User: A lone glutamate interrupts a long hydrophobic stretch of helix in my target, CEBPZ opposite strand from Bos.

Target: MRNPWSPRLRMSRSMDPLAKKIFKGVLVAELMGIFGAYFLFNKMNTSQDFRHTMSKKFPFILEVYYKSIEQSGMYGIREQDQEKWLSNKN

Starting minibinder: PLKEEIESKLKKVISAIFEIIDVLYIIDNDDDPPDYEKYFKTPLSGFEAISLLIQALALIKKLQ

The predicted pose of the binder on its target:
Amino acid sequence: MRNPWSPRLRMSRSMDPLAKKIFKGVLVAELMGIFGAYFLFNKMNTSQDFRHTMSKKFPFILEVYYKSIEQSGMYGIREQDQEKWLSNKN
Amino acid sequence: PLKEEIESKLKKVISAIFEIIDVLYIIDNDDDPPDYEKYFKTPLSGFEAISLLIQALALIKKLQ
Repeated sequence: MRNPWSPRLRMSRSMDPLAKKIFKGVLVAELMGIFGAYFLFNKMNTSQDFRHTMSKKFPFILEVYYKSIEQSGMYGIREQDQEKWLSNKN
Repeated sequence: PLKEEIESKLKKVISAIFEIIDVLYIIDNDDDPPDYEKYFKTPLSGFEAISLLIQALALIKKLQ
């Protein structure tokens, strides 16, 4: 079976070295993000004060946390946090 | 039963990590132009791994 004569250069040139470098950086960042997520969410599991700080600075991240633990069947933490934080205002 | 679920989720996270490393190795070799589909799958797999990791950590806390 003969492959058509398609110069490898055309396929390689369709993905610029810059685009390849950026994608490599994204993959490395994702790998580091997995390890960072381990420490970040472990701290969120153990510190309600940290979750309070996250709710102020990064509410999207805290929402992901709540949704993930609720998906695994761990309910009530969101409500417990809200009750605690409202209680402090009084 | 919770410990087995925790181990299953962690194994999937570890598998996703090795898959990302494999793609990084392919990119560095540059002998065969990478398919966009491989690159696309790998970032999505990493996001799923993060979600599974969060779930596993929550279950570990519940055991304590």

How do they meet?

Expert: Two binder helices cover that stretch around target Glu30, while the loop between them reaches target Lys20 and Lys24. All structures and outcomes here are computed, not measured.

User: Compare the starting binder, our baseline, with a mutant carrying methionine in place of Ile17 and phenylalanine in place of Leu53. Which binds more tightly?

Expert: The baseline is predicted to. Ile17 rests against target Leu31 and Ile34, and Leu53 against target Ile34, Ala37 and Tyr38. The mutant has no reliable placement; its differently shaped side chains may fit poorly.

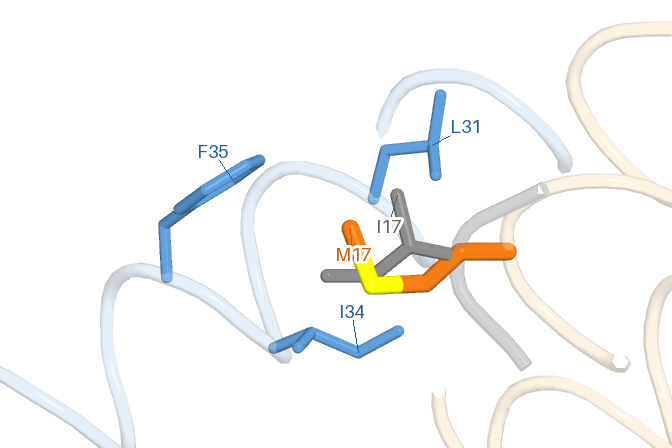
Methionine (orange) in place of Ile17 (gray), with target Leu31, Ile34 and Phe35 (blue). The close-ups each come from a single predicted structure, whose polar contacts are dashed; the text follows the consensus of the predictions, so the two can differ.

User: I'm worried about valine in place of Leu24 and arginine in place of Leu53. Should I be?

Expert: Yes, binding is predicted to worsen. Leu24 meets target Lys24, Leu27 and Val28. The new contacts are uncertain, but valine has less reach, and arginine may bring charge into a hydrophobic patch.

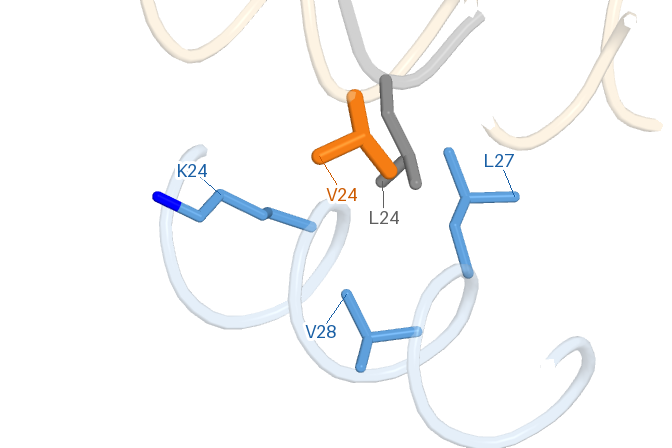
Valine in place of Leu24, with target Lys24, Leu27 and Val28.

User: Should affinity maturation include methionine, leucine, valine and serine in place of Thr42, Phe47, Ile50 and Leu57, respectively?

Expert: No, they undermine predicted binding. In order, the originals touch target Leu27, Glu30, Ile34 and the Tyr38–Phe41 patch. No clear pose emerges, though the smaller valine and serine could leave hydrophobic surface uncovered.

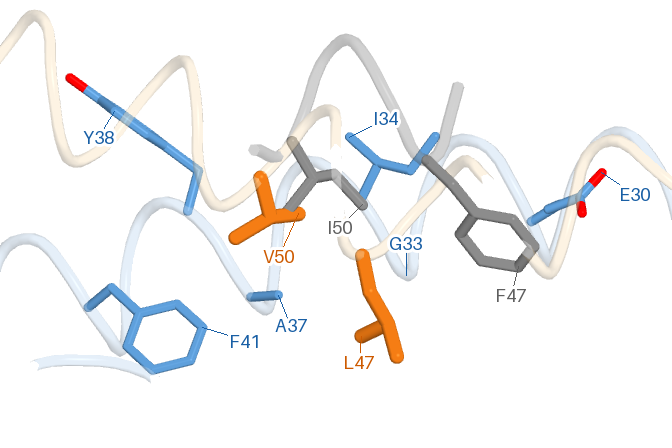
Valine and leucine in place of Ile50 and Phe47, with target Glu30, Gly33 and Ile34.

User: Which binds better, the baseline or a mutant with methionine in place of Ile21 and lysine in place of Ala58?

Expert: The baseline, by prediction. Ile21 touches target Leu31, and Ala58 sits against target Ile69. Lysine may be too long or polar there, but the mutant's arrangement is unresolved.

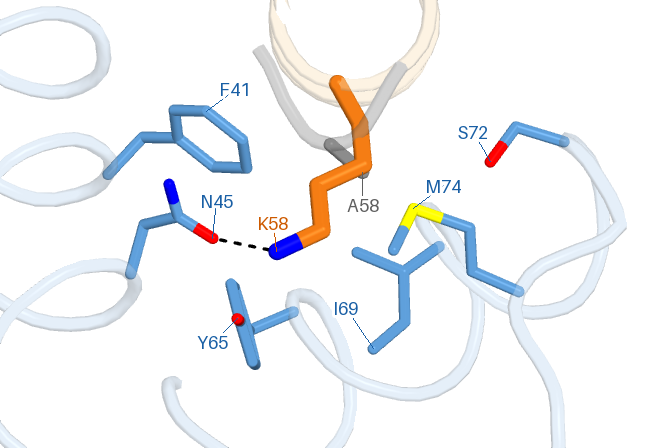
Lysine in place of Ala58, with target Tyr65, Ile69 and Ser72.

User: Might valine in place of both Phe40 and Phe47 wreck binding?

Expert: No, predicted binding is about the same, so the baseline stays. Position 40 loses a faint contact with target Phe23, and position 47 its backbone hydrogen bond to target Glu30. Binder Ile27 also releases target Lys20. Neither binder ring appears essential.

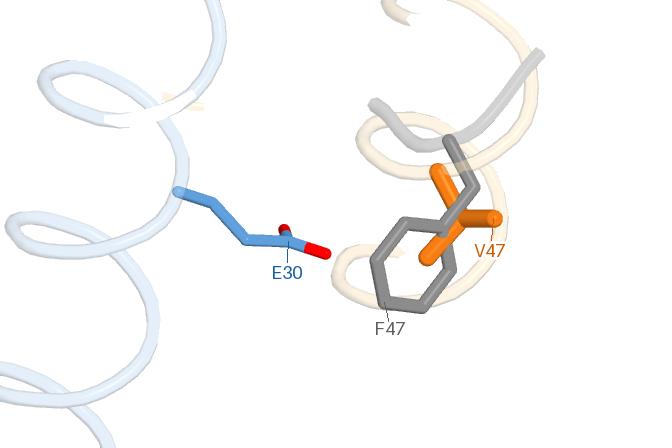
Valine in place of Phe47, with target Glu30.

User: Should I adopt aspartate in place of Ile27 and leucine in place of Tyr39?

Expert: No, modelled binding weakens. Both originals lean on target Phe23, and Ile27 also contacts target Lys20 and Lys24. Poorer coverage of that ring might matter, but no dependable pose shows it.

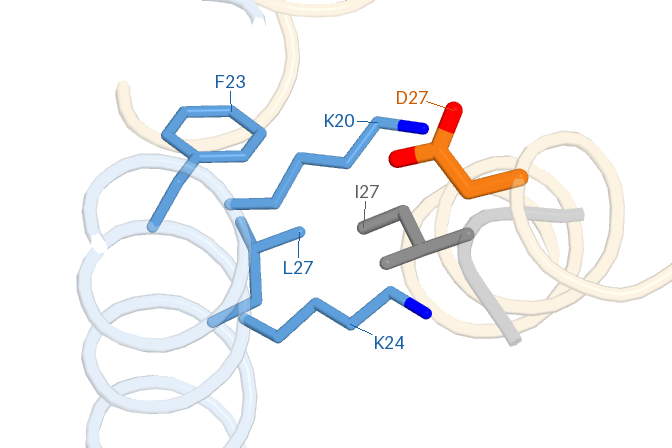
Aspartate in place of Ile27, with target Lys20, Phe23 and Lys24.

User: How do serine, valine, asparagine and glutamate in place of Asp30, Ile54, Gln55 and Lys61 compare with the baseline?

Expert: The baseline is expected to bind more tightly. Asp30 forms a salt bridge with target Lys20, while the other three cover target Phe41, Asn45, Tyr65, Ser68 and Ser72. The mutant's contacts are unclear; lost charge pairing and shorter side chains could both contribute.

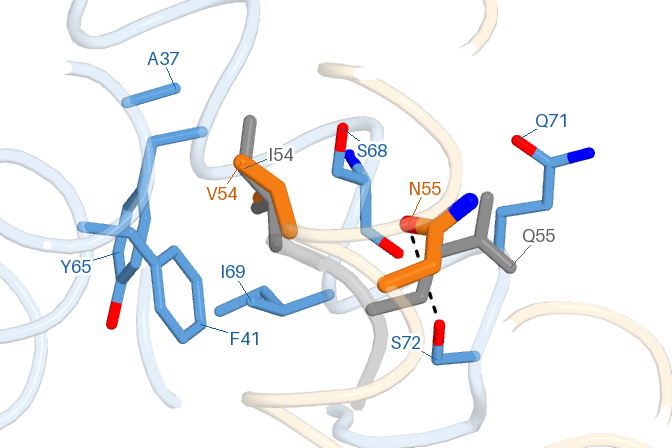
Valine and asparagine in place of Ile54 and Gln55, with target Phe41, Tyr65 and Ser68.

User: Should histidine in place of Leu57 and phenylalanine in place of Ala58 worry me?

Expert: Yes, predicted binding drops, with no convincing pose. Leu57 lies against target Tyr38, Phe41 and Asn42. Histidine may be too polar there, and phenylalanine may crowd alanine's spot beside target Ile69.

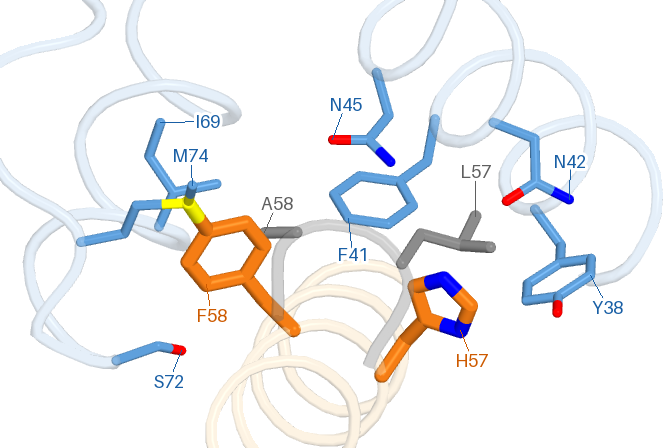
Histidine and phenylalanine in place of Leu57 and Ala58, with target Tyr38, Phe41 and Ile69.

User: Should lysine, methionine, phenylalanine and alanine in place of Gly46, Leu53, Ala58 and Lys61 go forward?

Expert: No, computed binding suffers. Gly46 makes a backbone hydrogen bond to target Glu30, and Lys61 touches target Asn45. Added bulk at 46 or 58 could obstruct the fit, though the new geometry is uncertain.

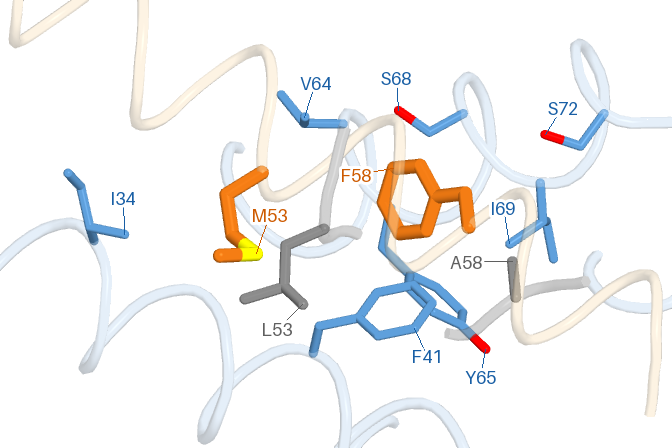
Methionine and phenylalanine in place of Leu53 and Ala58, with target Ile34, Phe41 and Ile69.

User: Which holds tighter, the baseline or a mutant with phenylalanine in place of Ile17 and glycine in place of Leu53?

Expert: The predictions favor the baseline and cannot place the mutant reliably. Both originals touch target Ile34. Glycine plausibly leaves a hollow, while phenylalanine may not fit isoleucine's space.

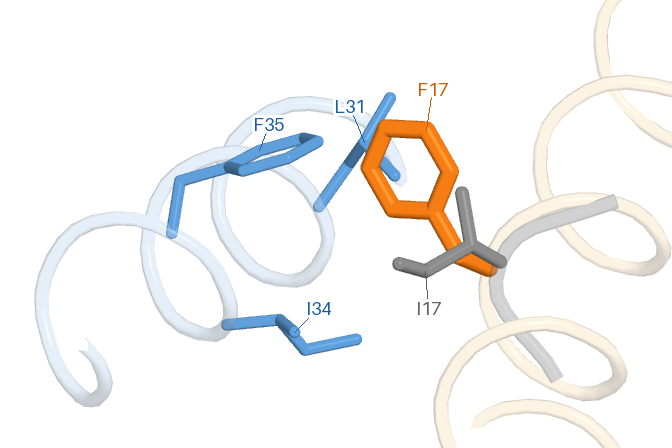
Phenylalanine in place of Ile17, overlaid on the earlier pose, with target Leu31, Ile34 and Phe35.

User: Could proline in place of Asp31 and phenylalanine in place of Ser51 damage binding?

Expert: No, they are predicted to enhance it, and this mutant becomes the baseline. Proline grazes target Lys20, where aspartate has no steady partner. Position 51 brushes target Val64 and Ser68 instead of Ser68 and Gln71, and binder Gln55 gains a hydrogen bond to the target's Ser68 backbone. A stiffer loop or added hydrophobic surface might help, but neither is isolated.

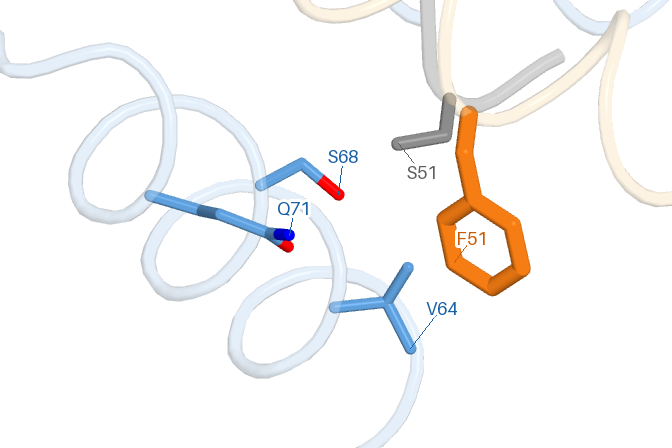
Phenylalanine in place of Ser51, with target Val64, Ser68 and Gln71.

User: Should I add aspartate, proline, serine and histidine in place of Glu5, Leu24, Asp32 and Phe47?

Expert: No, predicted binding is far worse, and the pose is unresolved. Proline probably disrupts the helix holding Leu24 against target Leu27 and Val28, and Asp32's hydrogen bond to target Ser14 may go. Glu5 and Phe47 have little contact to lose.

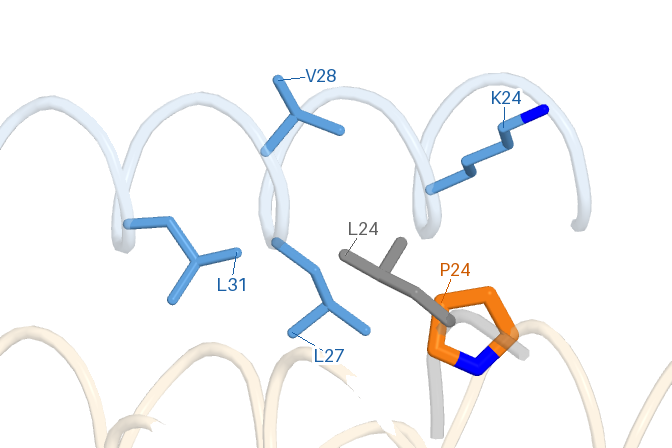
Proline in place of Leu24, overlaid on the earlier pose, with target Lys24, Leu27 and Val28.

User: Compare lysine in place of Phe47 and phenylalanine in place of Leu59 with the baseline. Which binds better?

Expert: The baseline, by a wide predicted margin. The originals only skim target Glu30 and Ser72, and the mutant lacks a trustworthy pose, so contacts do not explain this loss.

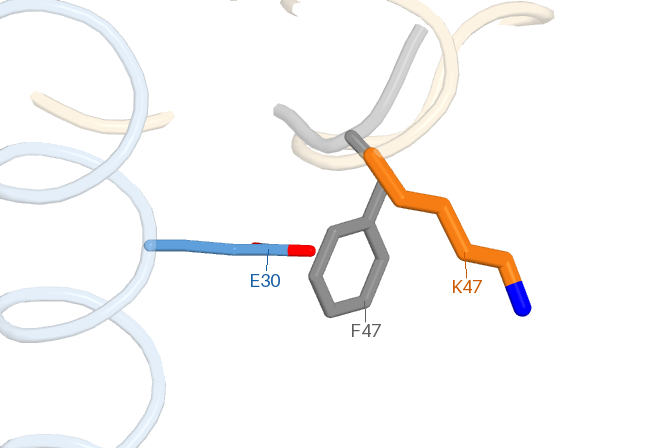
Lysine in place of Phe47, with target Glu30.

User: Are tyrosine in place of Glu5, valine in place of Leu53, and arginine in place of both Gln55 and Lys61 risky?

Expert: Yes, modelled binding falls sharply, leaving the contacts unknown. Valine may fall short of target Ala37 and Tyr38. The arginines could disturb contacts with target Ser68 and Asn45.

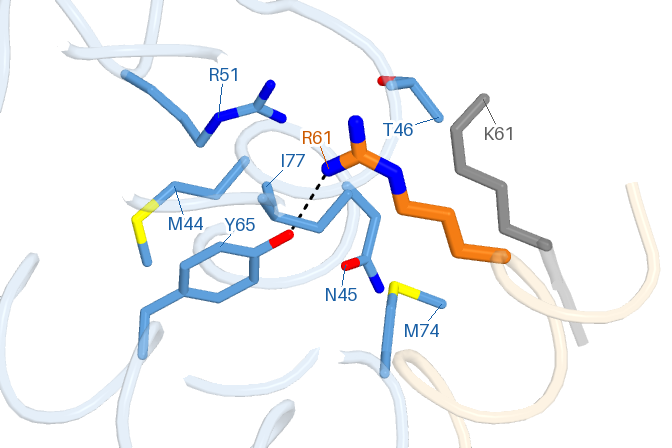
Arginine in place of Lys61, with target Asn45, Arg51 and Met74.

User: Do alanine in place of Ile20 and isoleucine in place of Tyr36 belong in affinity maturation?

Expert: No, they are expected to weaken binding. Ile20 covers target Leu27 and Leu31, and Tyr36 meets target Met15. The smaller replacements probably sacrifice packing, though their placement is uncertain.

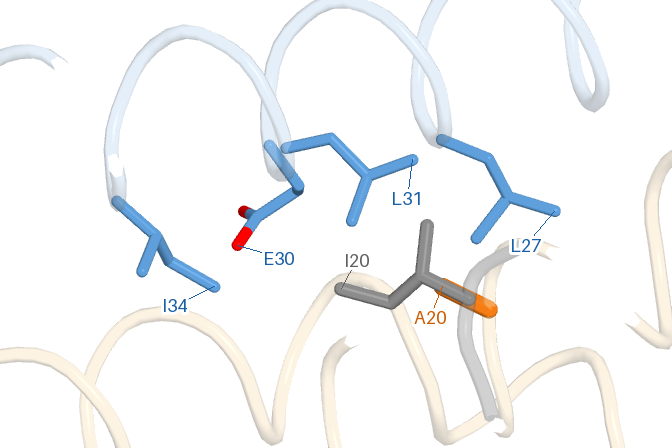
Alanine in place of Ile20, with target Leu27 and Leu31.

User: Which binds better, the baseline or a mutant with threonine, isoleucine, serine and glutamate in place of Val23, Pro43, Phe47 and Gln55?

Expert: The mutant is predicted to, and becomes the baseline. Ser47 hydrogen-bonds to target Glu30, which phenylalanine only grazes. Thr23 retains target Leu27, Ile43 retains target Phe23, Val26 and Leu27, and Glu55 lets go of target Ser68 and Ser72. The pose shifts, bringing binder Ile17 onto target Leu31 as Ile21 leaves it. A hydroxyl plausibly suits the target's glutamate, but no replacement earns sole credit.

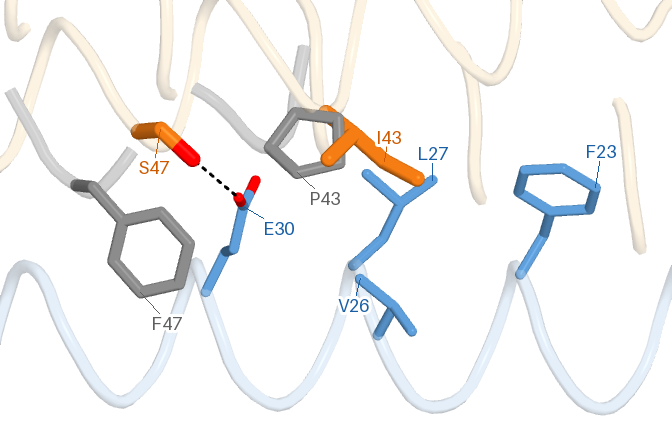
Isoleucine and serine in place of Pro43 and Phe47, with target Phe23, Val26, Leu27 and Glu30.

User: Should I worry about alanine in place of Glu7 and lysine in place of Ile27?

Expert: No, predicted binding improves, and both are kept. Position 7 has no steady contact either way, and Lys27 gives up isoleucine's contacts with target Lys20, Phe23 and Lys24. Binder Asp30 and Pro34 lose contacts too. However, binder Leu24 and Ile26 gain backbone hydrogen bonds to target Lys24, and binder Asp28 forms a salt bridge with target Lys20. The benefit may come indirectly from a rearranged loop.

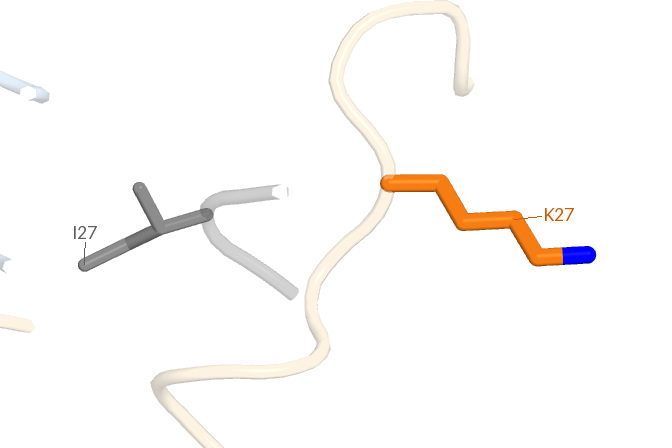
Lysine in place of Ile27, with the old binder overlaid on the new pose.

User: Which design is best overall?

Expert: This last mutant, predicted to bind far better than the start and with a confidently modelled interface: PLKEEIASKLKKVISAIFEIIDTLYIKDNDPDPPDYEKYFKTILSGSEAIFLLIEALALIKKLQ

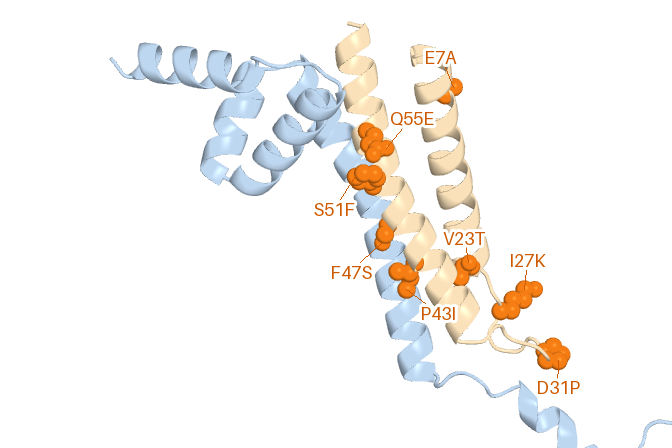
The final complex, with the target pale blue, the binder pale orange and changed side chains as orange spheres.

User: What does this target want from a binder?

Expert: The predictions favor aliphatic side chains at binder positions 17, 20, 24, 43, 50, 53, 54 and 57, covering the target helix from Phe23 to Phe41, with binder Tyr36 and Tyr39 over target Met15 and Phe23. They also favor polar partners for the target's charges: binder Ser47 for Glu30, binder Asp28 for Lys20, and binder backbone for Lys24.

They discourage shrinking the binder's core side chains, replacing Leu53, enlarging Ala58 or putting proline at 24. Since every mutant combines replacements, these preferences remain inferences.